Designing a minibinder against a DUF5072 domain-containing protein

A valine on a loop of the target, a DUF5072 domain-containing protein, gives this site a small hydrophobic knob. Nearby lie two phenylalanines on strands and several acidic glutamates.

The target sequence is: MLKKLSILDMHVALKNKIEANTHLKCIDNVGVNEPSPFTFLEIVGMTEKNTKTMYVDEYIIHVHVISEPSNSSIGHYANISSVQEALTEYIRLPDGFELFKQASSGLISNYIEKETNERHAVLGFIFNVSYGFKIKI

The starting binder, 63 residues long, is: QPSPRQEKRLRLFRENLERPARRAEPEFARELLEIAAEVTLENYEEMVARLRRIEERMRRAAQ

Computed backbone of the complex, before any changes:
Amino acid sequence: MLKKLSILDMHVALKNKIEANTHLKCIDNVGVNEPSPFTFLEIVGMTEKNTKTMYVDEYIIHVHVISEPSNSSIGHYANISSVQEALTEYIRLPDGFELFKQASSGLISNYIEKETNERHAVLGFIFNVSYGFKIKI
Amino acid sequence: QPSPRQEKRLRLFRENLERPARRAEPEFARELLEIAAEVTLENYEEMVARLRRIEERMRRAAQ
């Protein structure tokens, strides 16, 4: 029986990559007093995208980037760029799973939170993960 | 009263539960939504601990 990659394993792989390649923490559970800057992941969806030869799941991921209050956007765009660059690199998954396609869906939103003056961006990504090969007669 | 930062963090916490709950098995979805509805500044650490236990159960159920 084919075993699918767990949502949690996908989350951990992405978190580790972001934290390894940027200066930003990637936080699973944001504390009520967590200071900016930080990131967190949102797994928006997972759909089956099997090919003729492979079992494939497609993950739609949002990465939220929250940056310190600033009169300038320069630091925030540096944070955005570092996350985008980090997620162009190879991302190792547990044995039996291969991330064979990763693409940016772009900057989905970018705003200044009125009450905190923190800058908040949402970056979109699509990852295709193979988890087995189809058996042919 | 929560500060503006704390209020944003509570809102992020709730949103991060509500969206995944739409995809979760019904038992887990209900538990996640209960946390989102109940969380306050005062019980935040308790709700995080409760969430961690649910996530561990979800991980084991997927094996």
């Amino acid at each position: 029986m084919l075993k699918k990659l767990s949502i949690l394993d996908m989350h951990v792989a992405l978190k580790n990559k972001i934290e390894a390649n940027t200066h930003l923490k990637c936080i699973d559970n944001v504390g009520v007093n967590e200071p900016s800057p930080f990131t967190f992941l949102e797994i928006v969806g997972m759909t089956e995208k099997n090919t003729k030869t492979m079992y494939v799941d497609e993950y739609i991921i949002h990465v939220h980037v929250i940056s310190e209050p600033s009169n300038s956007s320069i630091g925030h765009y540096a944070n955005i760029s570092s996350v985008q660059e980090a997620l162009t690199e190879y991302i190792r998954l547990p044995d039996g799973f291969e991330l064979f396609k990763q693409a940016s869906s772009g900057l989905i939103s970018n705003y200044i939170e009125k009450e905190t003056n923190e800058r908040h961006a949402v970056l979109g990504f699509i990852f295709n993960v193979s988890y087995g090969f189809k058996i042919k007669i | 009263q929560p500060s503006p930062r704390q209020e944003k963090r509570l809102r992020l916490f709730r949103e991060n539960l509500e969206r995944p709950a739409r995809r979760a098995e019904p038992e887990f979805a209900r538990e996640l939504l209960e946390i989102a509805a109940e969380v306050t500044l005062e019980n935040y650490e308790e709700m995080v601990a409760r969430l961690r236990r649910i996530e561990e159960r979800m991980r084991r159920a997927a094996q």

All structures and binding outcomes here are computer predictions, not measurements. Each mutant is built from the running best, and every swap is in the binder.

Does N16I+A24V compromise binding? No, predicted binding is intact, and the starting design stays. On helix 1, isoleucine lies against target F40 as asparagine did, while loop position 24 makes no lasting contact either way. The extra hydrophobic surface brings no evident benefit.

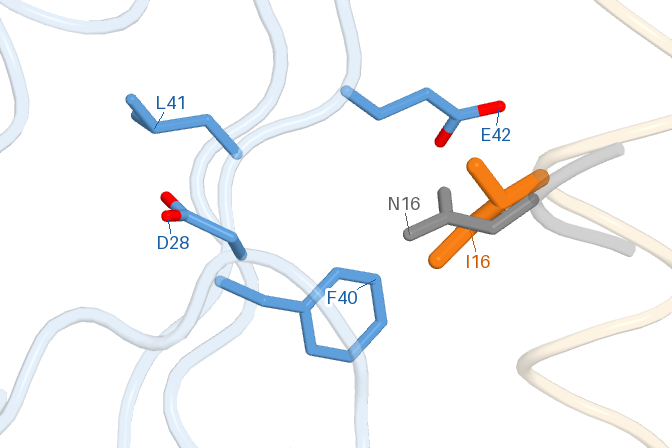
N16I near target D28, F40 and E42, with the old side chain gray, the new one orange and target residues blue. In every panel, a dashed line is a polar contact in that particular model; the discussion ignores those that don't recur across predictions.

What is the expected effect of R9K+R52L? It is expected to diminish binding sharply. Binder R9, on helix 1, rests against target V30, V32 and F38, hydrogen-bonds to the E34 backbone and forms a salt bridge with E118. Binder R52, on helix 3, only grazes target N29. The mutant cannot be placed reliably. Lysine keeps the charge but may miss arginine's flat, hydrogen-bonding tip, though R52L could also contribute.

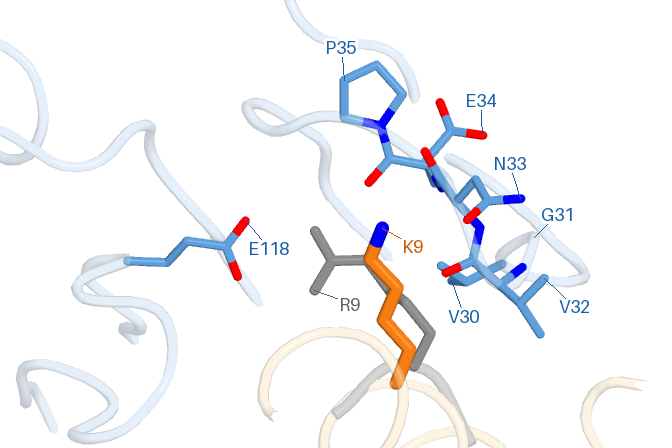
R9K, overlaid on the earlier pose, near target V32, E34 and E118.

Which binds more tightly, L12F or the running best? The running best does, in the prediction. L12, on helix 1, sits against target F40. A rigid ring may fit there less easily than leucine, but the mutant's placement is too uncertain to show why.

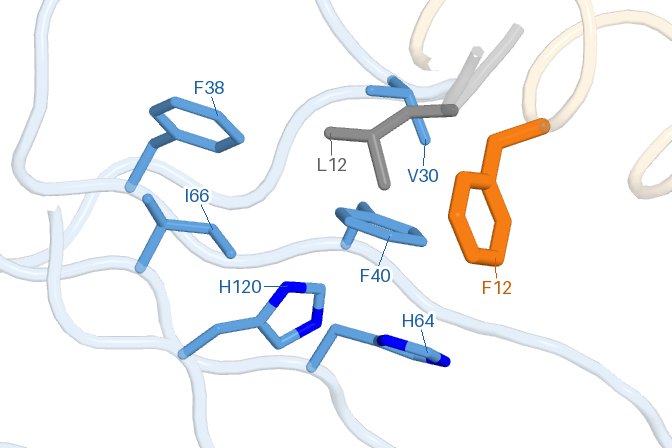
L12F near target F38, F40, I66 and H120.

Is Y44R an upgrade? No, it is a large predicted downgrade, with no dependable pose. From helix 3, Y44 covers target V30, G31 and V32 and hydrogen-bonds to the V30 backbone. A flexible, charged arginine probably cannot replace a ring lying along this uncharged stretch.

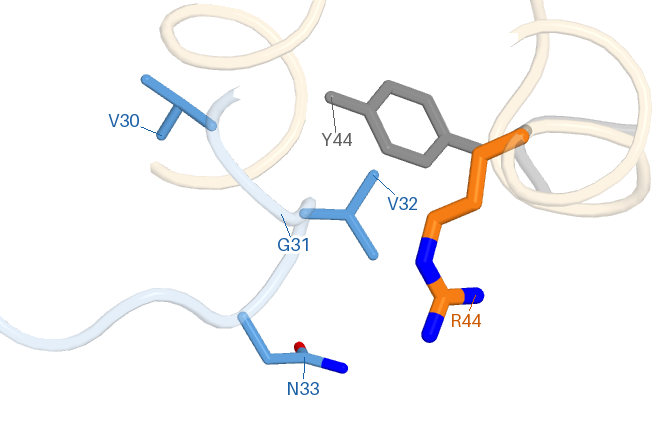
Y44R, overlaid on the earlier pose, near target V30, G31 and V32.

Does P4R+L41Y hold onto the target as well as before? No, it is predicted to hold less well. P4, on helix 1, touches target E115, and the binder's loop residue L41 touches target V32. The mutant's contacts are uncertain, and neither swap can be blamed alone.

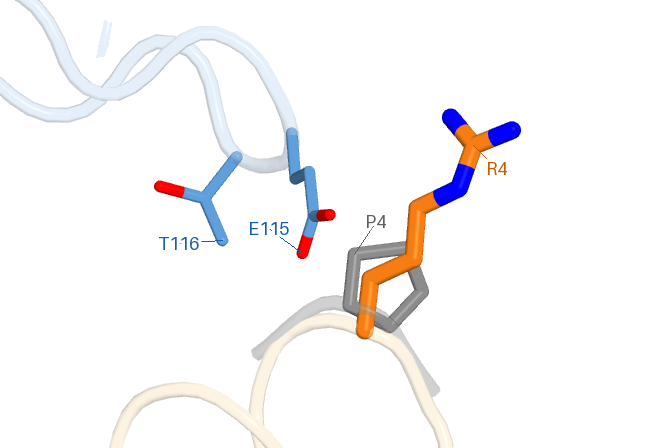
P4R near target E115 and T116.

Is R5E a stronger binder or a weaker one? A weaker one, as modelled. R5, on helix 1, forms a salt bridge with target E118. No clear pose emerges, but reversing the charge plausibly turns attraction into repulsion.

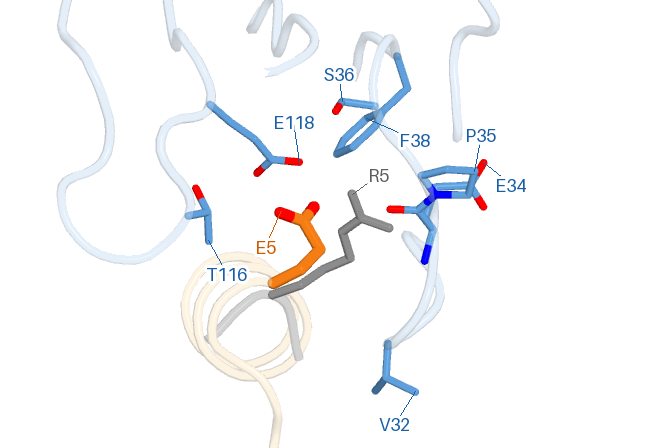
R5E, overlaid on the earlier pose, near target E34, P35 and E118.

Does R9L+E55L compromise binding? Yes, predicted binding suffers, and the pose is unresolved. Leucine can make neither R9's salt bridge to target E118 nor its hydrogen bond to the E34 backbone. Binder E55, on helix 3, has no stable contact, so R9L is the likelier cause.

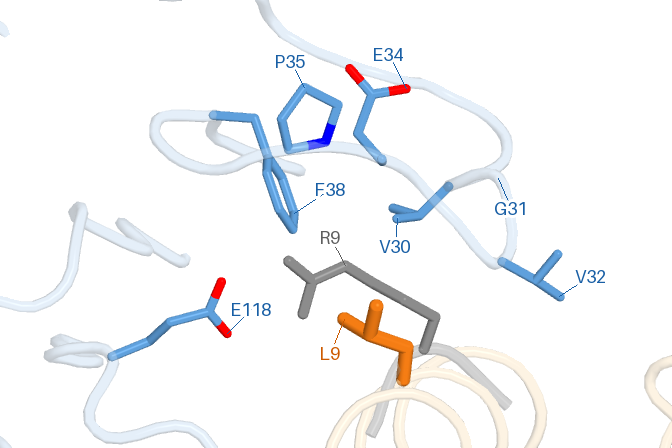
R9L, overlaid on the earlier pose, near target V32, F38 and E118.

What should we expect from K8H+R9W? Binding is expected to diminish. K8, on helix 1, pairs with target E113 and E118, touches T116 and hydrogen-bonds to H120. The mutant has no trustworthy pose, but trading two positive side chains for largely neutral rings probably suits this acidic patch poorly.

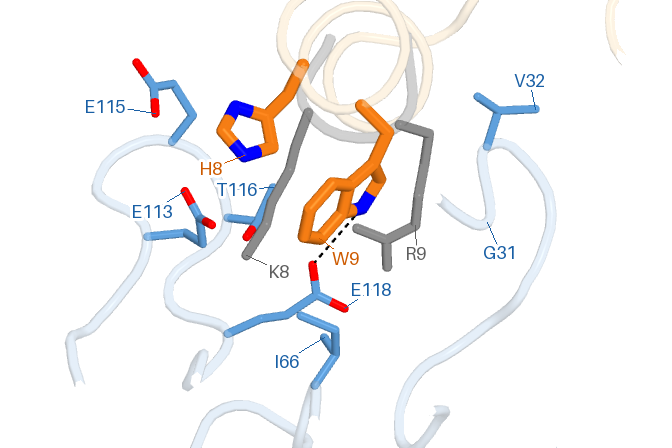
K8H+R9W near target V32, E113 and E118.

Between Q6S and the running best, which binds more tightly? The prediction favors the running best. Q6, on helix 1, leans on target V32 and hydrogen-bonds to N33. Serine may be too short to do both, though its placement is uncertain.

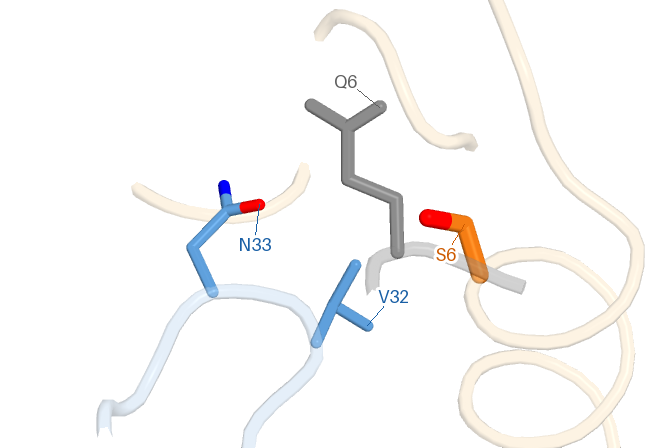
Q6S near target V32 and N33.

Is N16R an upgrade? Yes, it is a predicted upgrade and becomes the running best. Where asparagine touched target F40, arginine hydrogen-bonds to N29 and the D28 backbone, so its longer polar reach probably helps. Elsewhere, binder R5 gains contact with target P35, while binder R23 stops resting on target V44.

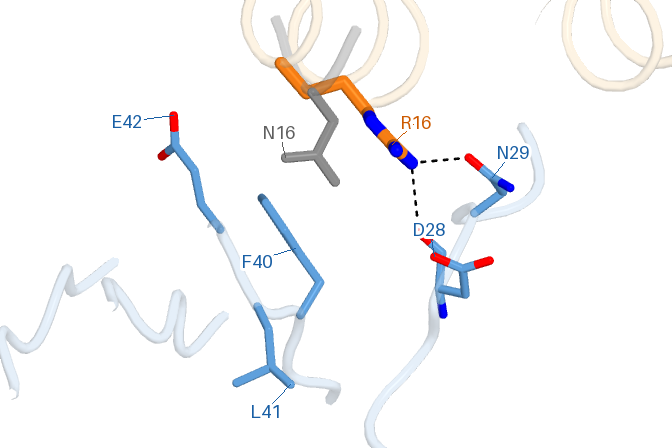
N16R near target D28, N29 and F40.

Does E7K+L41V hold on as well as before? Yes, it is predicted to hold even better, and both swaps carry forward. On helix 1, E7 had no lasting contact, whereas lysine brushes target E115, perhaps improving the charge match. The smaller valine at 41 still meets target V32, which binder L10 now reaches too. Either swap could account for the gain.

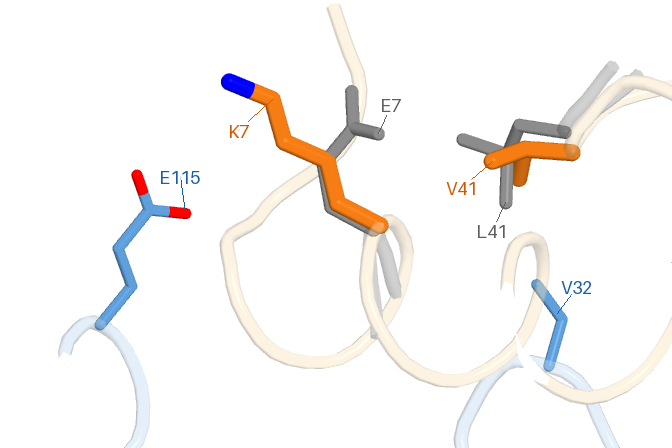
E7K+L41V near target E115 and V32.

On this new background, is L12F stronger or weaker? It is computed to be weaker. Leucine contacts target F38 and F40, and phenylalanine adds I66 and H120. However, binder K8 loses its hydrogen bonds to target Y111 and H120 and its salt bridge with E113, pairing with E118 instead. The ring seems to gain packing at its neighbor's expense.

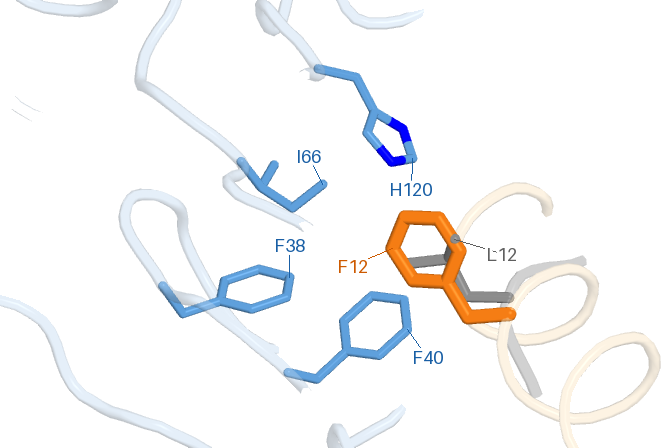
L12F among target F38, F40, I66 and H120.

Does R16A+P20A+L51K compromise binding? It does not: predicted binding strengthens, and all three swaps are kept. Alanine at 16 gives up arginine's bonds to target D28 and N29 and only skims E42. On helix 3, K51 hydrogen-bonds to target N29, which leucine hardly reached. Position 20 has no steady contact, though removing proline may stabilize helix 1. Binder R5 also gains a hydrogen bond to the target N33 backbone, and binder R23 replaces R19 against target V44. No single swap can take the credit.

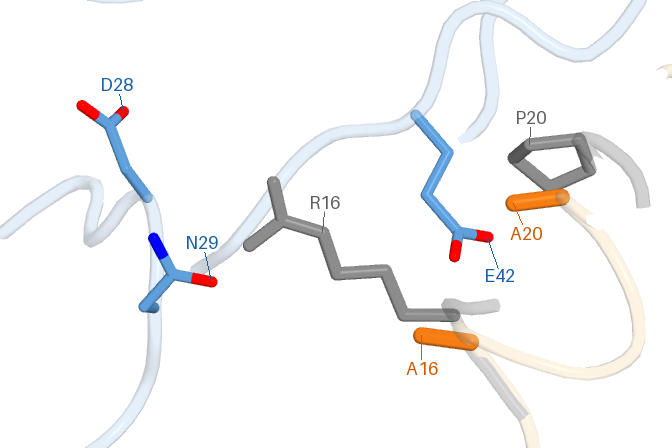
R16A+P20A near target D28, N29 and E42.

In short, what should R5Y+R9L+R19Q do to binding? It is expected to diminish it greatly, leaving no credible pose. These helix 1 arginines serve different spots: R5 meets target N33 and P35, R9 bonds to target E34 and E118, and R19 pairs with target E42. Losing so much positive charge opposite an acidic surface is a likely explanation.

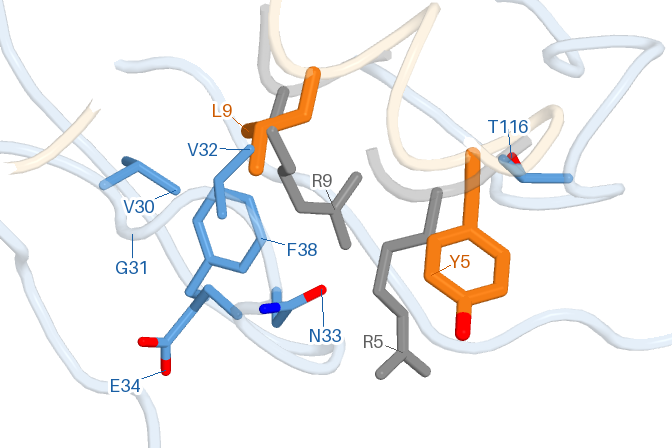
R5Y+R9L, overlaid on the earlier pose, near target V32, N33, E34 and F38.

Which binds more tightly, R9E+Y44F+R59S or the running best? The running best, by a wide predicted margin. The binder shifts, and E9 bonds to the backbone of target N33 and E34 but lacks the E118 salt bridge. F44, without a hydroxyl, loses the hydrogen bond to target V30. Binder positions 6, 9 and 44 all leave target V32, while position 59, on helix 3, grazes target I7 instead of L8. The first two swaps are the likelier causes.

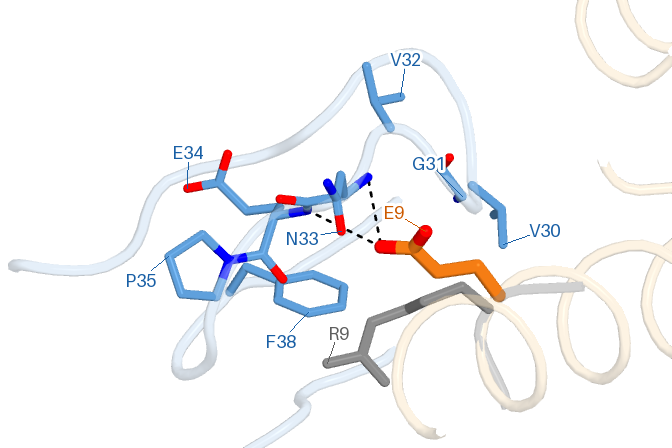
R9E near target G31, N33 and E34.

Is A16R+V41Y+V48Q an upgrade? No, it is a sideways move in the prediction, so the running best stays. R16 forms salt bridges with target D28 and E42 and touches F40. Q48, on helix 3, keeps valine's contact with target N29 and adds a hydrogen bond to the V30 backbone. Losses may offset this: Y41 scarcely reaches target V32, and binder L10, L12 and K51 lose their interactions with target V32, F38 and N29, respectively. Binder E55 also comes near the like-charged target D28.

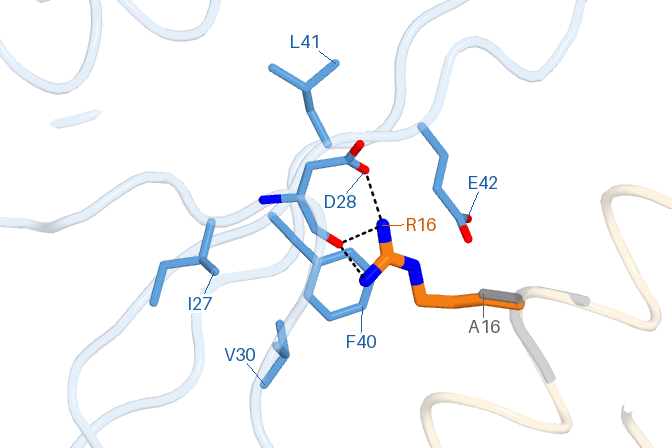
A16R near target D28, F40 and E42.

The best design overall carries E7K+N16A+P20A+L41V+L51K and is predicted to bind far better than the start, with a confidently modelled interface.

Its sequence is: QPSPRQKKRLRLFREALERAARRAEPEFARELLEIAAEVTVENYEEMVARKRRIEERMRRAAQ

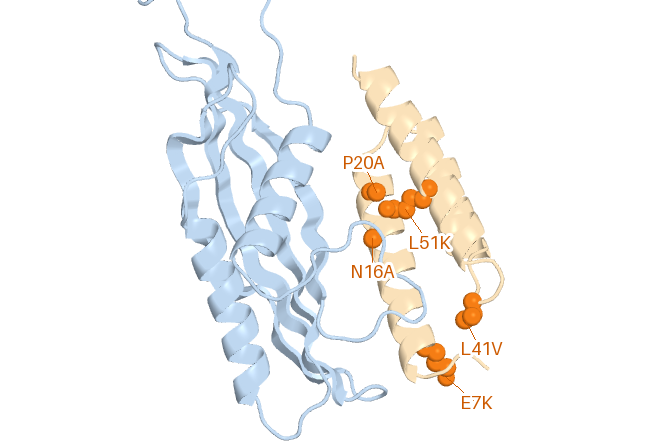
The final complex, with the target pale blue, the binder pale orange and side chains that differ from the start as orange spheres.

For this target, the predictions favor a positive face on helix 1, with K8 and R11 opposite target E113, R9 opposite target E118 and R19 opposite target E42. Every mutant replacing R9 fares worse, although each also carries another swap. Single swaps support arginine at 5, glutamine at 6 and tyrosine at 44, which all combine packing with hydrogen bonding along the loop around target V32. They also support leucine at 12, against target F38 and F40.

The predictions allow more freedom at position 16, where arginine helps on its own but is dispensable in combination. They favor K7 with V41, and A16 with A20 and K51, as groups. They argue against acidic side chains at 5 or 9, phenylalanine at 12, and new contacts that come at the cost of existing ones.